Side-chain replacements in a minibinder against Immunity protein 51

The target is Immunity protein 51, a bacterial protein, of which the sequence used here may be a single domain.

Target sequence: MAKKNEFAPCQLLEHEDGTFSLLFTDFDTTADTFEELDQEGGGYGWHGVVDALVRMRAPKLKKKLSYDPEASMFVALSKDKDALRQVAELIASAVADPELLKEAITKADPDLMD

The binder is a helical miniprotein of 78 residues.

Starting sequence: SRSKEERKRFKKIVRAIINALIDINDSGLKLSLSDVLLAFATKKRLRKAFDEEELSLDELEKEADAMIDFLKQNARRN

Computed backbone of the complex, before any changes:
Amino acid sequence: MAKKNEFAPCQLLEHEDGTFSLLFTDFDTTADTFEELDQEGGGYGWHGVVDALVRMRAPKLKKKLSYDPEASMFVALSKDKDALRQVAELIASAVADPELLKEAITKADPDLMD
Amino acid sequence: SRSKEERKRFKKIVRAIINALIDINDSGLKLSLSDVLLAFATKKRLRKAFDEEELSLDELEKEADAMIDFLKQNARRN
Repeated sequence: MAKKNEFAPCQLLEHEDGTFSLLFTDFDTTADTFEELDQEGGGYGWHGVVDALVRMRAPKLKKKLSYDPEASMFVALSKDKDALRQVAELIASAVADPELLKEAITKADPDLMD
Repeated sequence: SRSKEERKRFKKIVRAIINALIDINDSGLKLSLSDVLLAFATKKRLRKAFDEEELSLDELEKEADAMIDFLKQNARRN
């Protein structure tokens, strides 16, 4: 039976204590869009983008999220699974829509992008 | 500096750690948050050792395999 991932393009992990991690590593399809705006589209770049998208579309999520990116992986953590589902939907939207992604990159806090 | 073939092999080595986390989760098993964070930290540490050429690819793979074994041993049903 084929697995269905409701958090695509991200992966969700559930931990023993009922908290969750949301992982995103599939950067190849968006790298050109980041490069156009002179940014690197790895885990730090996506941290800035996700922070911007939350401000733009779902500001109530901000207090529910922690981030733990590194160059090759974006990570968000929360005890609220639905908050992470919304983050995954924001990432999916930006992956599918280069103009949304460009807007988020432009509005991102530059300190997060590094 | 590291060759194209070495970078490709290294990416596979560290991807195996992430795949183990996903596979454990898909099997209905859980890890403590601290063990998951240790796996993330291990991935970061192996990347640094690779970039600085401190370890061979075989040594990096052994360390990744040890982390994967640790995760499998500590994963619990519940």

The site is a face of beta strands bordered by loops. The target's strands supply the stretch from Q11 to H15 and the nonpolar side chains L23, V75 and L77. One loop carries E16 and D17, and another carries D68, E70, S72 and M73. The binder meets this surface with its first two helices and the loop between them.

All structures and outcomes described here are computed, and none rests on a binding measurement. Each step makes replacements in the running best binder and is compared with it.

1. With L31->Y in the loop and K44->M and R47->Y in helix 2, predicted binding is greatly reduced. Beforehand, L31 forms a backbone hydrogen bond with target E16, and K44 forms a salt bridge with target D68. The variant cannot be placed reliably on the target, so losing the charge pair is only one possible cause.

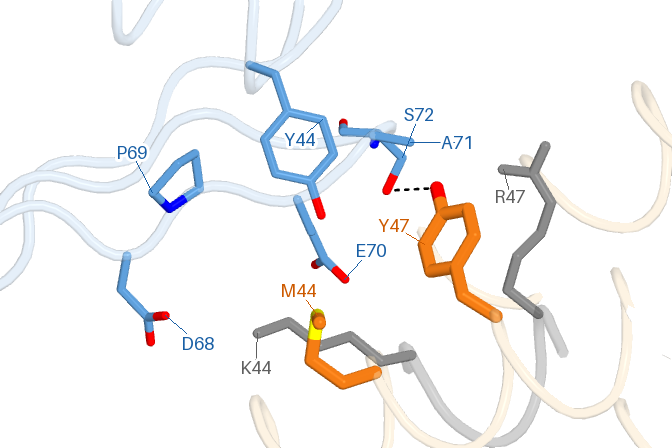
K44->M and R47->Y near target Y44 and D68 to S72, with old side chains gray, new ones orange and target residues blue. Dashes in these pictures mark polar contacts in a single prediction; the text goes by what most predictions agree on, which may be fewer bonds.

2. N25->H, in helix 1, is predicted to weaken binding sharply. The asparagine lies against target L13 and hydrogen-bonds to the backbone of L12 and E14. Histidine loses the L12 bond, and binder L21 and I22 lose contact with target L13 and Q11. The ring probably fits poorly where a compact amide can both donate and accept hydrogen bonds.

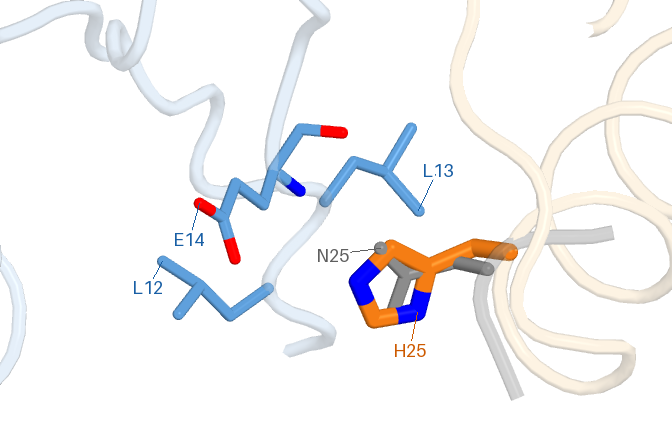
N25->H beside target L12, L13 and E14.

3. K43->I, in helix 2, improves predicted binding and gives the new running best. Lysine's salt bridge with target E70 and hydrogen bond to S72 give way to isoleucine resting against E70. Binder R47 now bonds to target S72, and binder I18 reaches target T25, although binder L21 leaves target L13. An exposed salt bridge may be worth less here than nonpolar contact, especially when a neighbor takes over the hydrogen bond.

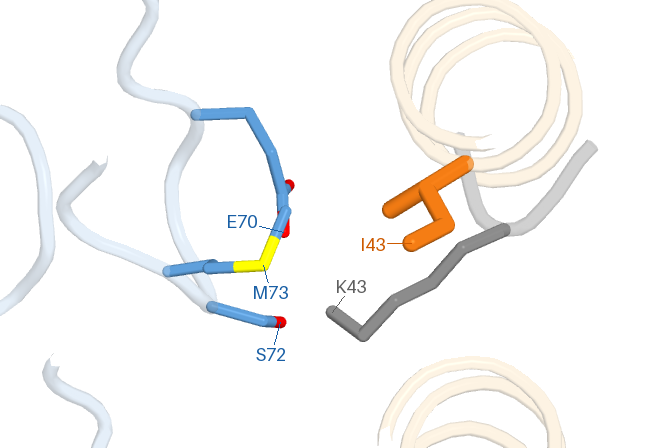
K43->I with target E70, S72 and M73.

4. The combination of L31->H, V36->N and I43->H scores far below the running best. H31 keeps the loop's backbone bond, while in helix 2, N36 adds a hydrogen bond to target H15, and H43 bonds to target E70 and S72. However, binder N25 loses its bond to target L12, and binder K44 its salt bridge with target D68. The new polar contacts apparently fail to repay these losses, though no single replacement can be blamed.

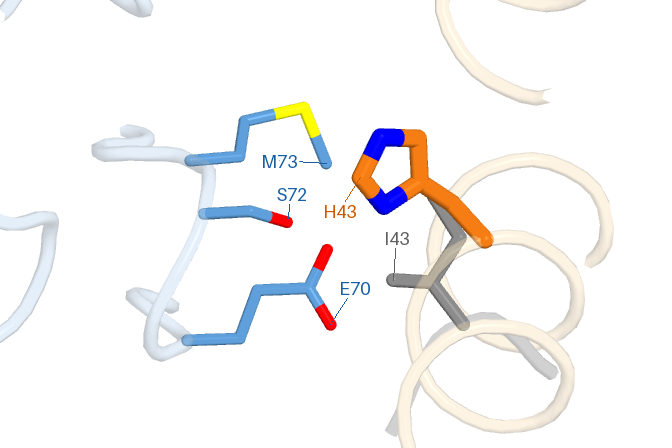
I43->H with target E70, S72 and M73.

5. N25->H, now made on the design carrying I43, is expected to give a weaker binder. Histidine again keeps target L13 and E14 but lacks the bond to L12. This time no other contact is lost, which suggests that the paired backbone bonds matter in themselves.

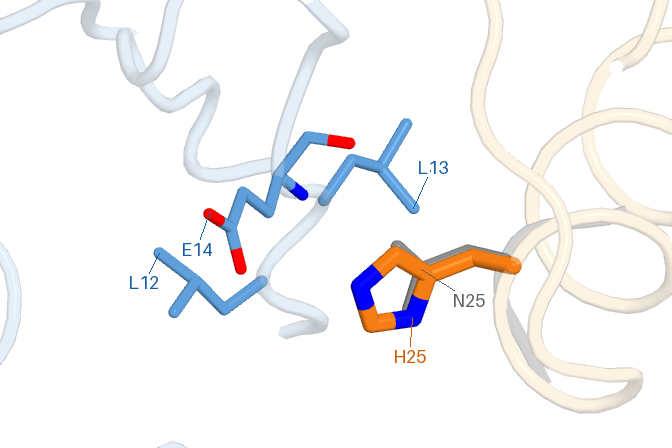
N25->H next to target L12, L13 and E14.

6. After I18->M, K44->T and R76->V, computed binding goes down steeply. In helix 1, methionine touches target T25 and M73 as isoleucine does, and V76, near the binder's end, settles against target E16. Threonine gives up the salt bridge with target D68 and only grazes E70, while binder R47 loses target S72. These losses at the acidic loop are a plausible cause, but the step does not isolate them.

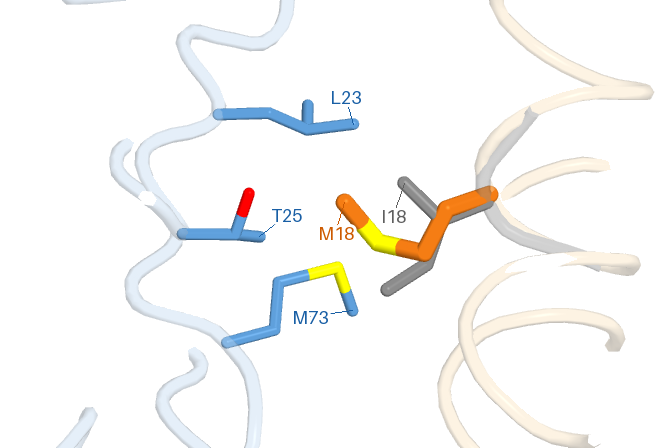
I18->M with target L23, T25 and M73.

7. L33->S, in helix 2, leaves predicted binding essentially unchanged and is not carried forward. Serine keeps the contact with target H15 and adds a hydrogen bond to D17, while binder L37 and F40 gain contacts with target L77 and S21. The gains may simply balance the loss of leucine's nonpolar surface.

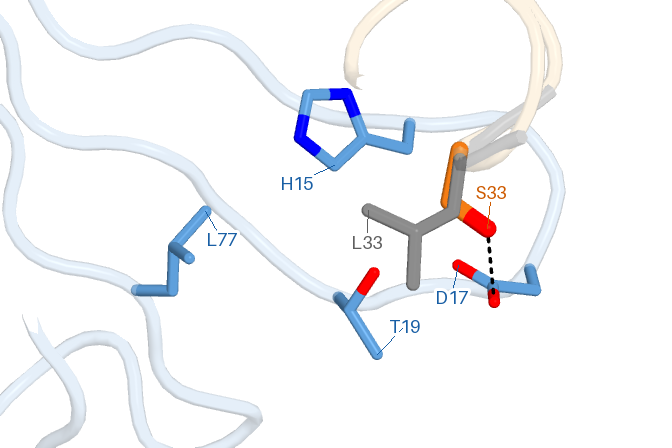
L33->S among target H15, D17, T19 and L77.

8. L33->Y reduces predicted binding. Tyrosine lies against target H15, as leucine does, so the contacts do not explain the drop. The larger ring may be harder to accommodate.

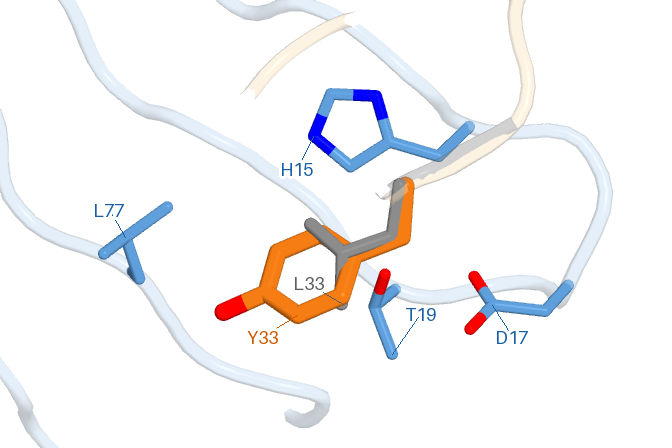
L33->Y among target H15, D17, T19 and L77.

9. R15->E, in helix 1, scores about level with the running best, which is retained. Arginine's hydrogen bond to target T25 disappears, and glutamate finds no lasting partner. That bond seems to contribute little.

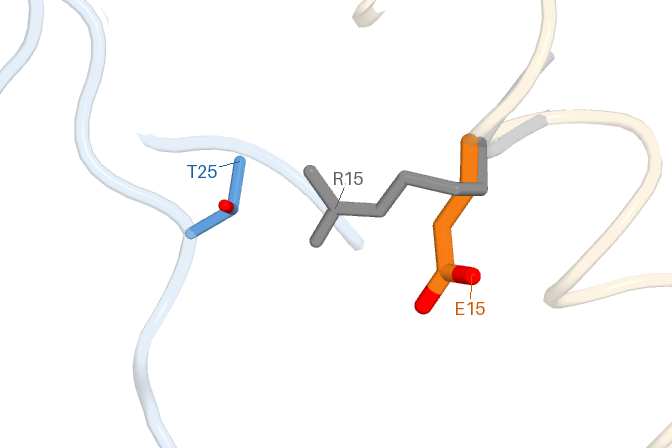
R15->E near target T25.

10. Together, N25->I, I43->A and K44->E are predicted to weaken binding severely. No dependable bound arrangement emerges, so any explanation rests on the old contacts. Isoleucine's side chain cannot hydrogen-bond to the target backbone, alanine offers target E70 less surface, and glutamate would bring a negative charge to target D68. Any of these could contribute.

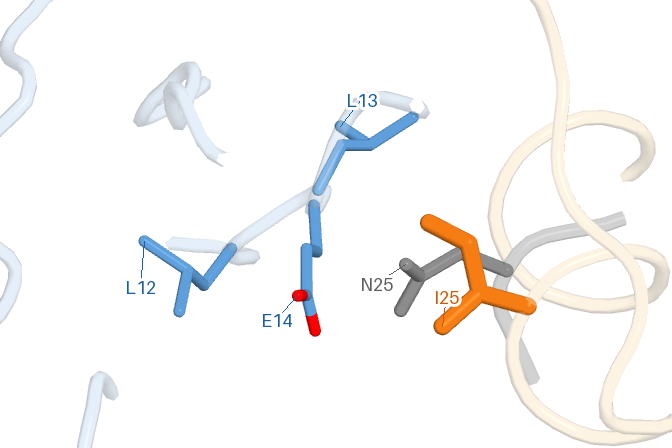
N25->I with target L12, L13 and E14.

11. The N25->Q variant is expected to be a much weaker binder. Glutamine keeps the backbone bonds to target L12 and E14, and new contacts appear, including a salt bridge from binder K11 to target D28. Yet binder K30, I43 and K44 lose their contacts with target H15, E70 and D68, respectively. The extra methylene probably preserves the local bonds at the cost of shifting the rest of the binder.

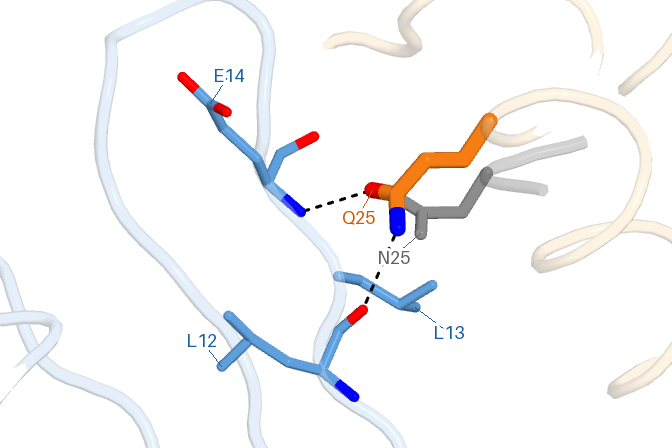
N25->Q with target L12, L13 and E14.

12. With K11->E, L33->S and K62->A, computed binding goes up, and all three pass into the running best. S33 again adds a bond to target D17. E11, in helix 1, only brushes target S72, and position 62, in helix 3, has no lasting contact before or after. Binder K44 gains a bond to the backbone of target P69, and binder R47 leans against target E70. Since L33->S alone is neutral in step 7, the gain presumably needs one or both lysine replacements, perhaps acting indirectly.

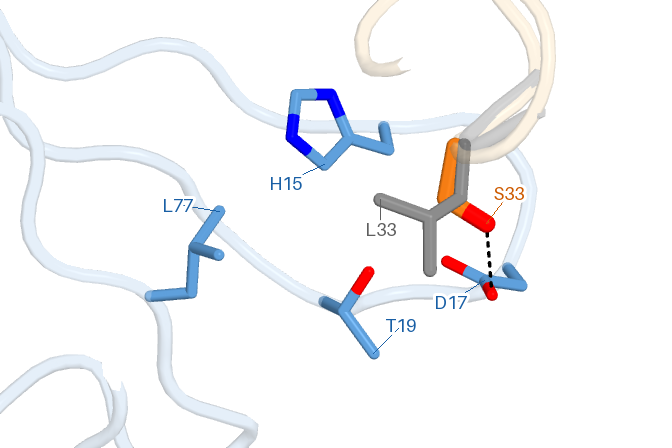
L33->S beside target H15, D17, T19 and L77.

13. Predicted binding is much reduced by K44->L, R47->G and N78->F. Leucine loses lysine's bonds to target D68 and P69, and glycine loses all of arginine's contacts, including a salt bridge with target E70 and the bond to S72. The binder's terminal residue gives up only a faint contact with target E16. Stripping both positive side chains from the acidic loop is the likeliest cause, though their shares cannot be separated.

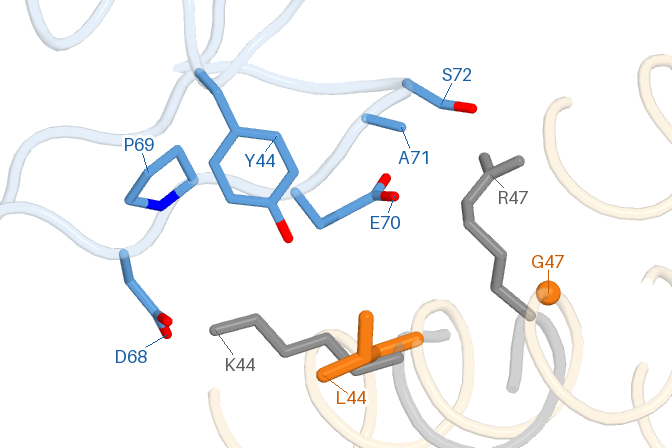
K44->L and R47->G near target Y44 and D68 to S72.

14. R15->Q makes no appreciable difference to predicted binding, and the running best keeps arginine. The hydrogen bond to target T25 dwindles to a glancing contact. As in step 9, the position appears tolerant.

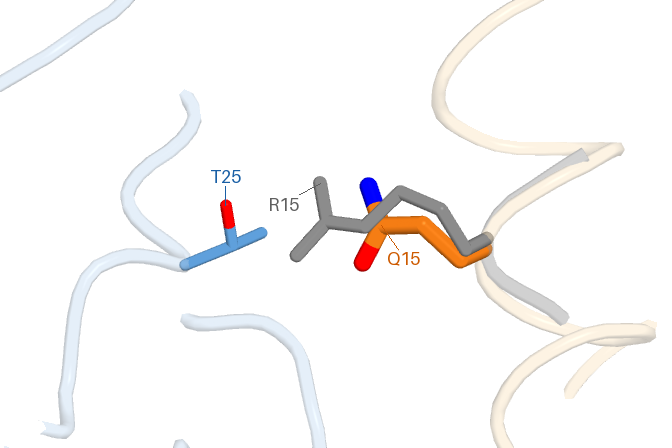
R15->Q near target T25.

15. A variant with E11->L, L37->P and I43->K scores far below the running best. Its position on the target is uncertain. E11 and L37 make only marginal contacts beforehand, but proline lacks a backbone amide hydrogen and may disrupt helix 2. Restoring K43 also undoes step 3, so proline need not be the only cause.

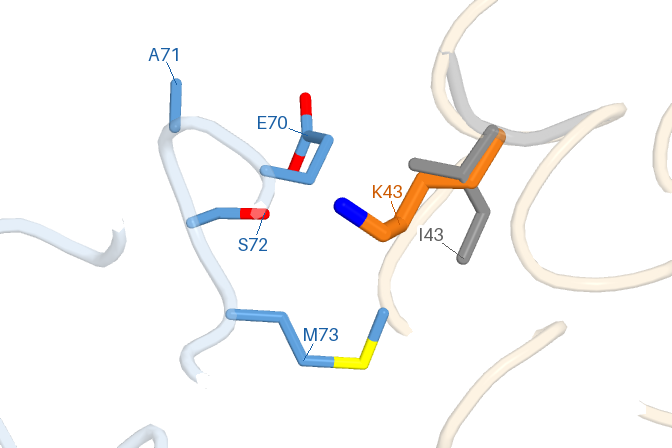
I43->K with target E70, A71, S72 and M73, the variant being laid onto the earlier design's pose.

16. S33->A, F40->L and I43->L, all in helix 2, are predicted to weaken binding greatly. Alanine loses the bond to target D17, while L43 still meets target E70. L40 keeps target M73 and V75 but trades L23 for D68. Binder N25 also loses its bond to target E14, and binder K30 parts from target H15 and E16. Despite some new contacts elsewhere, leucine may fill the nonpolar patch less well than phenylalanine, although it is not tested alone.

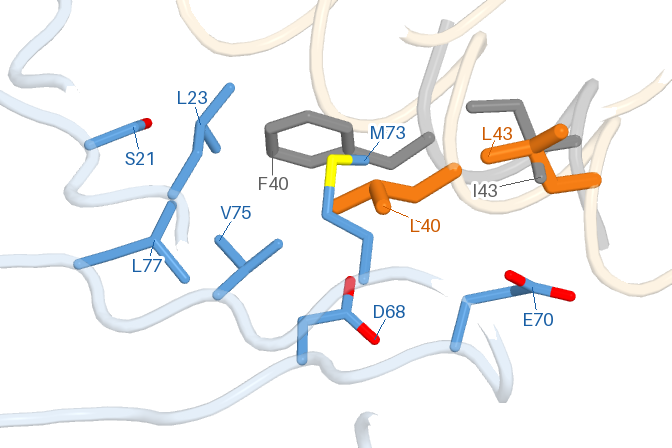
F40->L and I43->L with target S21, L23, D68, E70, M73, V75 and L77.

The best design overall comes from step 12 and carries K11->E, L33->S, K43->I and K62->A. It is expected to be a much stronger binder than the starting design, and its interface is modelled with confidence.

Final sequence: SRSKEERKRFEKIVRAIINALIDINDSGLKLSSSDVLLAFATIKRLRKAFDEEELSLDELEAEADAMIDFLKQNARRN

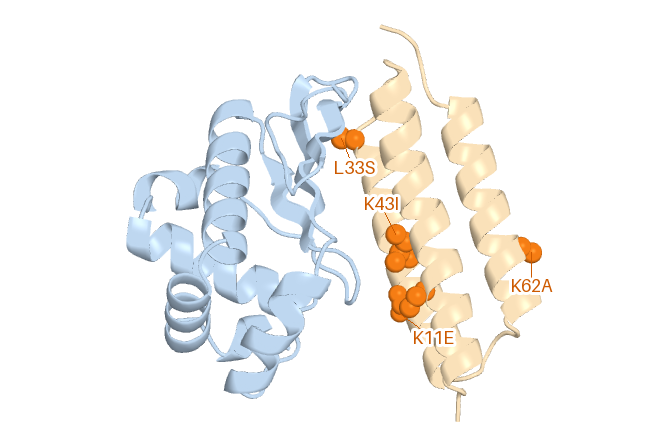
The final complex, with the target pale blue, the binder pale orange and the side chains that differ from the start as orange spheres.

Along the target's strands, the predictions favor a short amide at binder position 25, bonded to the backbone of target L12 and E14. Asparagine outperforms both histidine and glutamine there. The best design also keeps nonpolar I18, V36 and F40 against the target, with F40 covering target L23, M73 and V75, although these positions are changed only in combination.

At the target's acidic loop, the predictions favor isoleucine over lysine at binder position 43, alongside positive K44 and R47 paired with target D68 and E70. Binder position 33 accepts serine or leucine better than tyrosine, and position 15 tolerates arginine, glutamine or glutamate. The results argue against enlarging binder N25 and, less directly, against removing the charges at 44 and 47, shrinking F40 or placing proline in helix 2.